# Antibody variants against an Alteromonas RidA family protein

The target was a RidA family protein from Alteromonas.

Target sequence: MYNPWEAEIGYSQVVIAGNNVYLSGIASDKATLEEQVSEIYTLIQNTLKDNNLGMESIVKQVIYTTDIEAFKKLGKVRKEKFKEGQYPSSTLVEVQRLYSPNHLVEIEVIAFKE

Starting Fv, numbered sequentially along each chain: VH: EVQLVESGGGLVQPGRSLRLSCAASGFYFSHSDMNWVRQAPGKGLEWVSGISGDGSTTSYADSVQGRFTISRDNGKNSLYLQMNSLRAEDTALYFCAKNFYFSKGFYSHDVWGQGTMVTVSS VL: QSELTQPRSVSGSPGQSVTISCTGSSSDVGKGSSVHWYQQHPGKAPKLLISGNDFRALGVPDRFSGSKSGNTASLTISGLQAEDEADYYCQSYVSSQNIHVFGTGTDVTVL

Folding the sequences together gives this model.
Amino acid sequence: MYNPWEAEIGYSQVVIAGNNVYLSGIASDKATLEEQVSEIYTLIQNTLKDNNLGMESIVKQVIYTTDIEAFKKLGKVRKEKFKEGQYPSSTLVEVQRLYSPNHLVEIEVIAFKE
Amino acid sequence: EVQLVESGGGLVQPGRSLRLSCAASGFYFSHSDMNWVRQAPGKGLEWVSGISGDGSTTSYADSVQGRFTISRDNGKNSLYLQMNSLRAEDTALYFCAKNFYFSKGFYSHDVWGQGTMVTVSS
Amino acid sequence: QSELTQPRSVSGSPGQSVTISCTGSSSDVGKGSSVHWYQQHPGKAPKLLISGNDFRALGVPDRFSGSKSGNTASLTISGLQAEDEADYYCQSYVSSQNIHVFGTGTDVTVL
């Protein structure tokens, strides 16, 4: 268990099923969209490291944002988190709101252990 | 089991320096933001300083800005607070505290040490 | 100025409910800010009770509950017991300044 609210809400931050590693969505209280994206990917990377995996193990990501046009402008920041030629399958959608009003983005990933 | 153990407190004169240490165990130290929080005798909790897991970002309360320096050595699982130009109002029990490893954007302090006492008196 | 204001003290008889308020400026306890709660017994380190306004930490009894409305967060202790006599602090993160702020603290007395 990674968070005190997992048992209260009834979810797991990380689930390992065979060779698949599923991460629940991660969000950030940082002030700006760029800071939130950076912190979220740092947390994802740290979670993967705890499971002896790197960012290259990510096969799928889903990005939820409250401002899709602002998010599209962060292309360089997002690309820097991955090695060229090892970008995950990706979905980007705009949503009306996220868990907390100050959350501008939430990212979930699926990783694969080879 | 997660543990934080502070050390380095003591009695010092105003204007002098002291370095606090916090030894961490039971978790991936480099993945957690760390904080110093102090409590003057009979008073409430006051956040002093914080540092990101990789050490790249630090922050300080106004009352200590420019006098205190937070640092960490992830190879030794240790957090530090260098306290310079100490004043009587810095007298407090100093706690080491970690943030949760994961965040839904929340910055709560889930594990605390027992504290090390710093007394600044002439 | 970032401040989280709590009542200095509250009291109740065993079995009653007490509520502790935590009020700040709009940026400290505003619509998007999360408030966390800590219990501190004399001579002990603080212990996390509630994260993210209303999520109980592991092992915290369900008689402790948190809520937030506008610029005010609340901690409610229902079914008050003698061991609940302690100091209680709220805390939030101020993202514009990248700092953490603790509330002024509340002494809970069980009569």
């Amino acid at each position: 268990m990674y968070n005190p609210w997992e048992a209260e809400i009834g979810y797991s931050q990380v689930v390992i099923a065979g060779n698949n590693v599923y991460l629940s969505g991660i969000a950030s209280d940082k002030a700006t969209l760029e800071e939130q994206v950076s912190e979220i990917y740092t947390l994802i990377q740290n979670t993967l490291k705890d499971n002896n995996l790197g960012m290259e193990s990510i096969v799928k990501q889903v990005i939820y944002t409250t401002d899709i046009e602002a998010f599209k402008k962060l292309g360089k920041v997002r690309k820097e988190k991955f090695k060229e030629g090892q970008y995950p399958s990706s979905t980007l959608v705009e949503v009306q709101r996220l868990y907390s009003p100050n959350h501008l983005v939430e990212i979930e990933v699926i990783a694969f252990k080879e | 089991e997660v543990q934080l153990v502070e050390s380095g407190g003591g009695l010092v004169q105003p204007g002098r320096s002291l370095r606090l240490s916090c030894a961490a165990s039971g978790f991936y130290f480099s993945h957690s933001d760390m904080n110093w929080v102090r409590q003057a005798p009979g008073k409430g909790l006051e956040w002093v300083s914080g540092i990101s897991g990789d050490g790249s970002t630090t922050s300080y309360a106004d009352s200590v800005q420019g006098r205190f320096t937070i640092s960490r050595d992830n190879g030794k699982n240790s957090l530090y607070l260098q306290m310079n130009s100490l004043r009587a109002e810095d007298t407090a029990l100093y706690f080491c505290a970690k943030n949760f490893y994961f965040s839904k954007g929340f910055y709560s302090h889930d594990v605390w040490g027992q504290g090390t006492m710093v007394t600044v008196s002439s | 100025q970032s401040e989280l204001t709590q009542p200095r003290s509250v009291s109740g008889s065993p079995g009653q409910s007490v509520t502790i308020s935590c009020t700040g400026s709009s940026s400290d306890v505003g619509k998007g800010s999360s408030v966390h709660w800590y219990q501190q017994h004399p001579g002990k380190a603080p212990k996390l009770l509630i994260s993210g306004n209303d999520f109980r930490a592991l092992g915290v009894p369900d008689r402790f509950s948190g809520s937030k409305s506008g610029n005010t967060a609340s901690l409610t202790i229902s079914g008050l017991q003698a061991e609940d006599e302690a100091d209680y602090y709220c805390q939030s993160y101020v993202s514009s300044q990248n700092i953490h702020v603790f509330g002024t603290g509340t002494d809970v007395t069980v009569l």

All structures were computed, and every statement about binding is a prediction from a modeled interface, not a measurement.

## CDR-L2

The first variant, L:Asp54Ser, came out ahead of the starting design in the prediction and became the reference (L: and H: mark the antibody's light and heavy chains; target residues have no prefix). The aspartate had made no steady target contact, and the serine only grazed Glu8. Removing a negative charge near that glutamate may have eased repulsion. In CDR-H3, H:Ser103 and H:Tyr107 gained hydrogen bonds to the backbone of Ala27 and Asp29, respectively.

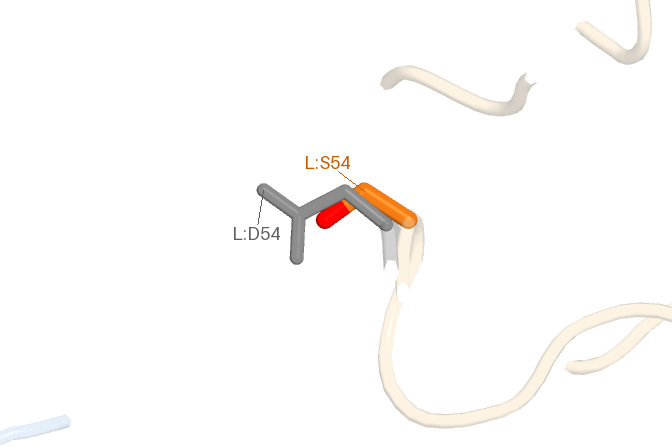
L:Asp54Ser, with the old side chain gray and the new one orange; target residues, blue in the close-ups, were too distant to be drawn here. Throughout, dashed lines are the polar contacts of just the one model drawn; the text goes by what most predictions agree on, which may be fewer bonds.

## The heavy chain near the target's N-terminus

H:Tyr101Phe, in CDR-H3, was predicted to be neutral and was not carried forward. The tyrosine had packed against Leu43, whereas the phenylalanine lay against Tyr2, and the salt bridge from H:Lys104 to Glu106 disappeared. In this background the hydroxyl seemed dispensable.

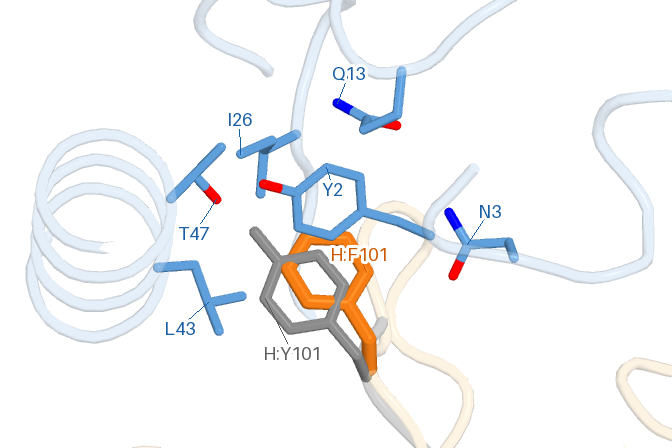
H:Tyr101Phe among target residues including Tyr2, Gln13, Leu43 and Thr47.

The pair H:Tyr28Thr + H:Phe100Arg was expected to enhance affinity, and both substitutions entered the reference. In CDR-H1, H:Tyr28 had rested on Asp50, which the threonine scarcely reached. In CDR-H3, the arginine kept the phenylalanine's packing against Pro4 and Trp5, though not Asn3, presumably using its long aliphatic stem. These contacts did not explain the gain, and neither substitution was tested alone.

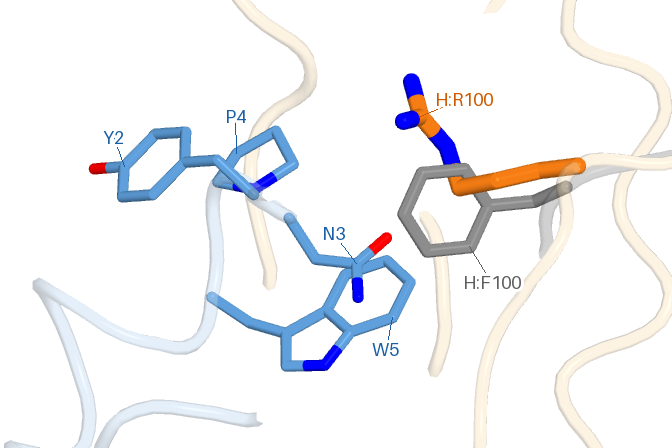
H:Phe100Arg beside target Tyr2, Asn3, Pro4 and Trp5.

## CDR-H3 against Ala27, Asp29 and Glu39

H:Tyr107Leu was predicted to destabilize the complex severely and was dropped. The tyrosine had packed against Asp29 and Glu39 while hydrogen-bonding to the backbone of the first and the side chain of the second. With leucine, the antibody could not be placed reliably on the target. A shorter, purely nonpolar side chain probably had little to offer this acidic patch.

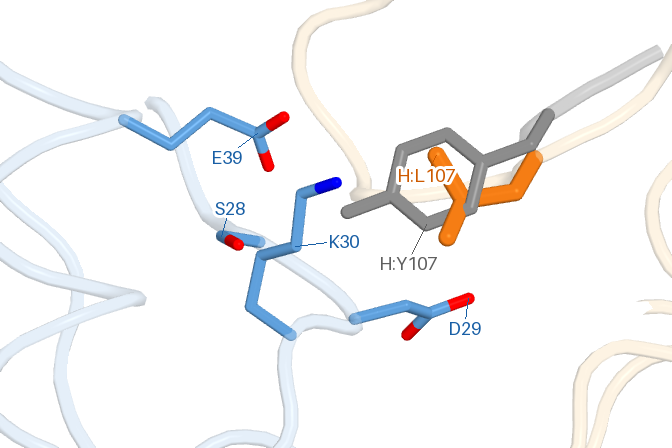
H:Tyr107Leu with target Ser28, Asp29, Lys30 and Glu39.

At the same position, H:Tyr107Asn came out far behind the reference in the prediction. Again, no dependable binding geometry emerged. Asparagine can donate hydrogen bonds, so polarity alone appeared insufficient without the tyrosine's reach and flat packing surface.

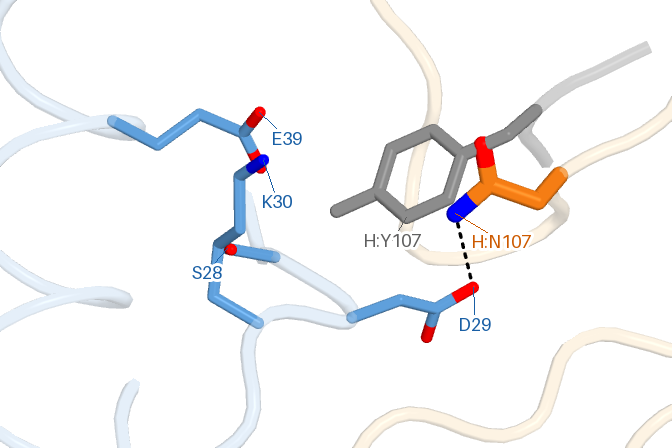
H:Tyr107Asn with target Ser28, Asp29, Lys30 and Glu39.

H:Ser103Asp + H:Tyr107Glu was predicted to be strongly deleterious, and the reference stood. H:Ser103 had hydrogen-bonded to Gln13 and paired backbone to backbone with Ala27, but the variant's arrangement was too uncertain to assign contacts. Two new carboxylates may have been repelled by Asp29 and Glu39. Because replacing H:Tyr107 had already been so costly on its own, the aspartate's share remained unknown.

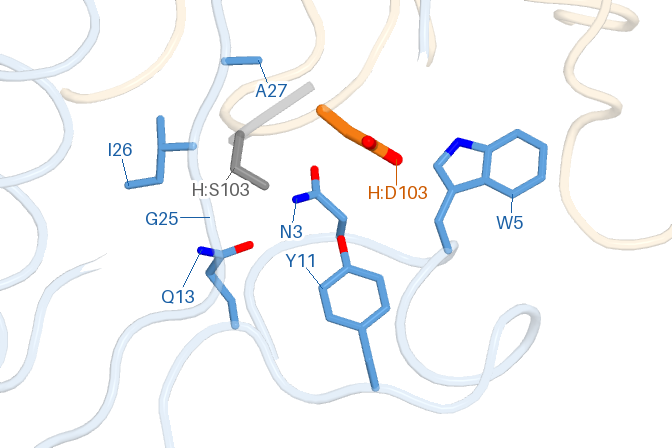
H:Ser103Asp among target residues including Tyr11, Gln13 and Ala27.

## CDR-H1 and the middle of CDR-H3

H:Ser32Tyr, in CDR-H1, was predicted to be beneficial and joined the reference. The serine had no persistent partner on the target, and the tyrosine only brushed Tyr2. Elsewhere, however, H:Arg100 gained a hydrogen bond to Asn3, H:Tyr101 packed against Gln13, and L:Ser51 met Trp5. The larger ring may have worked indirectly, by supporting the neighboring CDR-H3 loop.

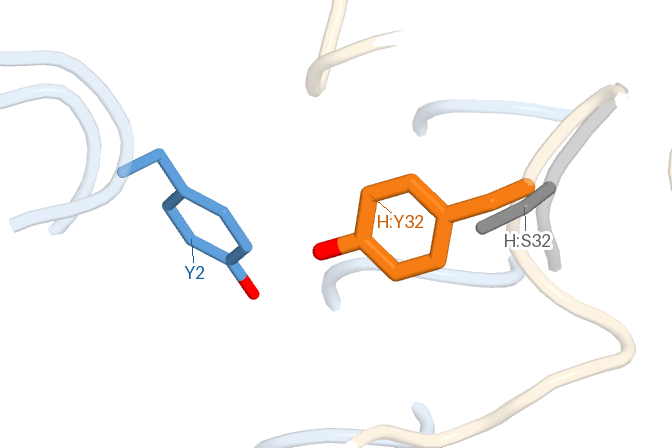
H:Ser32Tyr next to target Tyr2.

H:Tyr101Ser was expected to reduce affinity sharply and was not kept. In the reference, this tyrosine packed against Tyr2, Gln13 and Leu43, hydrogen-bonded to Thr47, and bonded to Asn3 through its backbone. Serine retained only a glancing contact with Leu43. Since phenylalanine had been tolerated, albeit in an earlier background, the aromatic ring was the likelier essential feature than the hydroxyl.

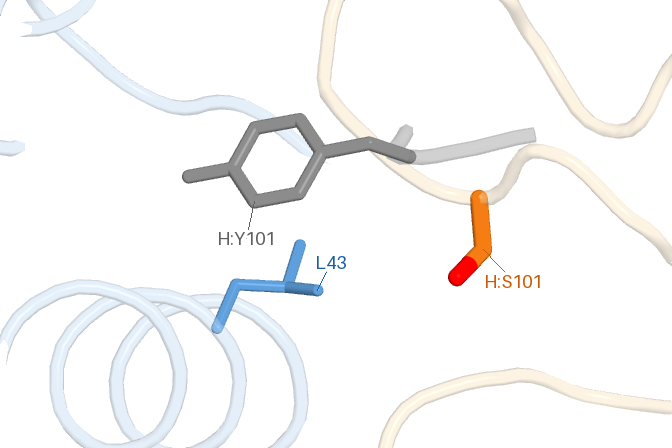
H:Tyr101Ser near target Leu43, with the old binder laid onto the new pose.

Further along CDR-H3, H:Lys104Val came out far behind in the prediction. The lysine had lain against Tyr99 and made a backbone hydrogen bond to His103. Valine packed against Trp5 and Tyr99 but lacked that bond, and H:Arg100 lost its bond to Asn3. A β-branched residue may have distorted the loop. Losing the positive charge near Glu106, a salt-bridge partner in earlier models, could also have mattered.

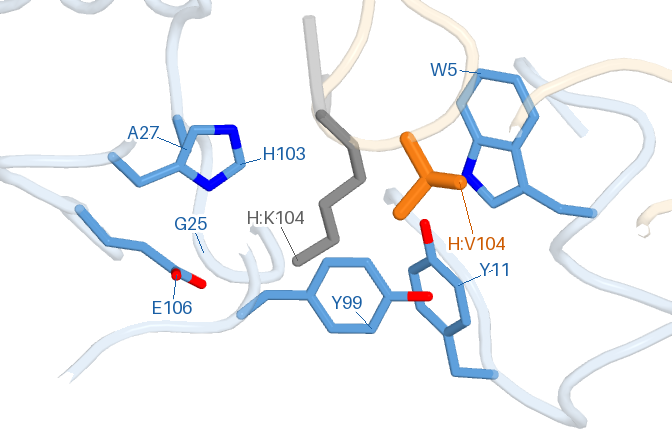
H:Lys104Val among target residues including Trp5, Tyr99, His103 and Glu106.

Back in CDR-H1, H:His31Tyr was predicted to be very harmful, so the histidine stayed. It had packed against Asn46 and hydrogen-bonded to Asp50 on a target helix. Tyrosine kept the Asn46 contact and reached Lys49 but gave up the bond to Asp50, while the bonds from H:Tyr101 to Asn3 and L:Tyr93 to Lys30 also vanished. The longer ring perhaps shifted the antibody, at a cost its extra packing could not repay.

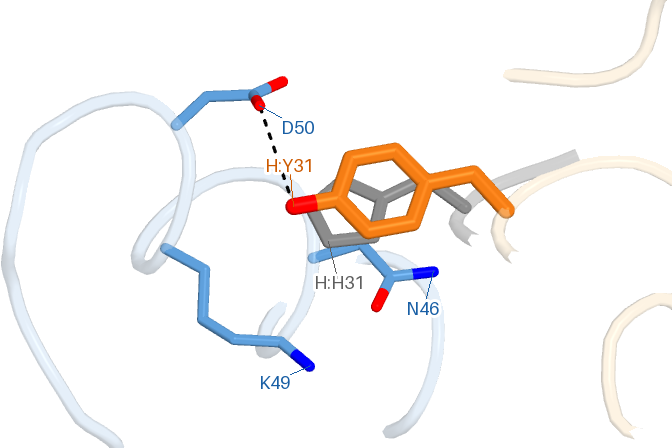
H:His31Tyr against target Asn46, Lys49 and Asp50.

## CDR-L1, CDR-L3 and the adjoining side of CDR-H3

H:Tyr107His + L:Ser33Asp was predicted to destabilize the complex greatly, and neither substitution was retained. Histidine preserved the hydrogen bond to Glu39 but lost the tyrosine's packing and its bond to the Asp29 backbone. In CDR-L1, the aspartate hydrogen-bonded to Asn102, which the serine had only skimmed. The other variants at H:107 made the missing tyrosine a plausible cause, though the two effects could not be separated.

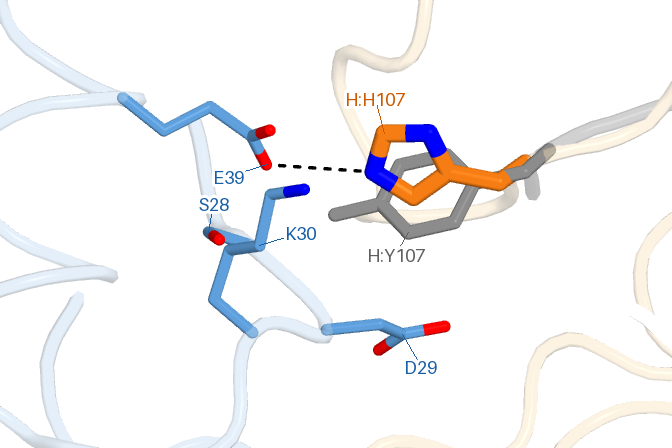
H:Tyr107His with target Ser28, Asp29, Lys30 and Glu39.

In CDR-L3, L:Asn98Asp was expected to reduce affinity and was set aside. A hydrogen bond to Lys30 became a salt bridge, so the contacts alone did not account for the loss. A carboxylate is more expensive to desolvate than an amide, and Lys30 directly follows the acidic Asp29. Either factor might have outweighed the new attraction.

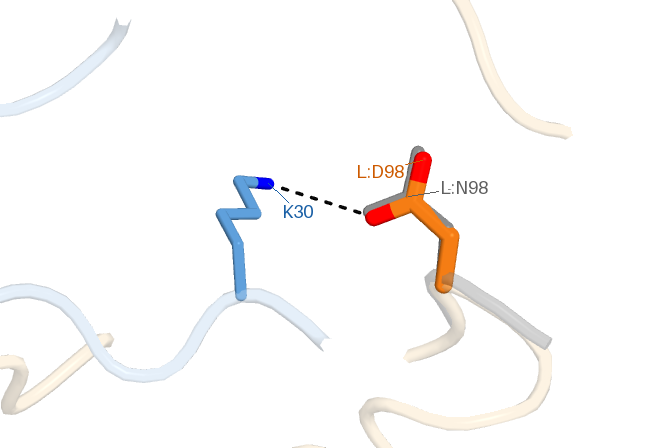
L:Asn98Asp facing target Lys30.

L:Tyr93Asn, in the same loop, was predicted to be highly deleterious and was discarded. The tyrosine had rested on Asp29 and hydrogen-bonded to Lys30, whereas the variant yielded no trustworthy model of the complex. Asparagine was probably too short to serve both roles.

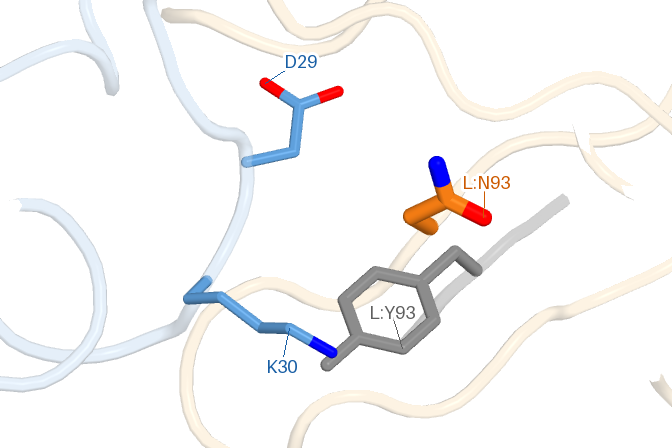
L:Tyr93Asn beside target Asp29 and Lys30.

With H:Phe106Leu, in CDR-H3, the design came out far behind the reference in the prediction. The phenylalanine had packed against Trp5 and Tyr99, while leucine left both and made only marginal contact with Glu39. H:Tyr101 and H:Phe102 changed partners, and H:Ser103 lost its backbone bond to Ala27. The ring seemed to hold the loop against the target's aromatic residues in a way that an aliphatic side chain could not.

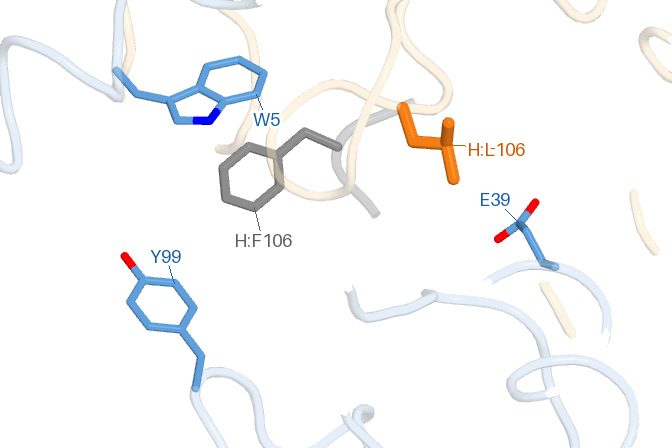
H:Phe106Leu with target Trp5, Glu39 and Tyr99.

## The interface as a whole

The best design carried L:Asp54Ser + H:Tyr28Thr + H:Phe100Arg + H:Ser32Tyr. It came out far ahead of the start in the prediction, and its interface was modeled with confidence.

Final Fv: VH: EVQLVESGGGLVQPGRSLRLSCAASGFTFSHYDMNWVRQAPGKGLEWVSGISGDGSTTSYADSVQGRFTISRDNGKNSLYLQMNSLRAEDTALYFCAKNRYFSKGFYSHDVWGQGTMVTVSS VL: QSELTQPRSVSGSPGQSVTISCTGSSSDVGKGSSVHWYQQHPGKAPKLLISGNSFRALGVPDRFSGSKSGNTASLTISGLQAEDEADYYCQSYVSSQNIHVFGTGTDVTVL

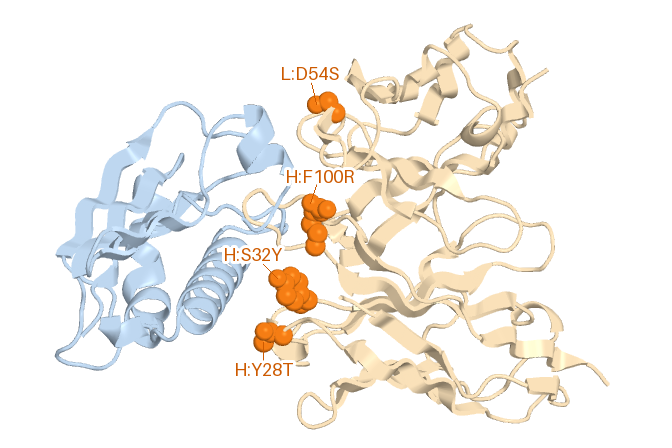
The final complex, with the target pale blue, the binder pale orange and the side chains that differ from the start as orange spheres.

The predictions favored an interface carried by aromatic residues in CDR-H3: a ring at H:101 near Tyr2 and Leu43, phenylalanine at H:106 against Trp5 and Tyr99, and tyrosine at H:107 spanning Asp29 and Glu39. Around these, they preferred lysine to valine at H:104, histidine to tyrosine at H:31 opposite Asp50, and neutral hydrogen-bonding partners for Lys30, namely tyrosine at L:93 and asparagine at L:98.

The predicted gains lay outside that aromatic core, with an uncharged serine at L:54, a tyrosine at H:32, and threonine at H:28 together with arginine at H:100. The models argued against smaller or aliphatic replacements for the core rings, and against carboxylates near the target's acidic residues, even where one could form a salt bridge.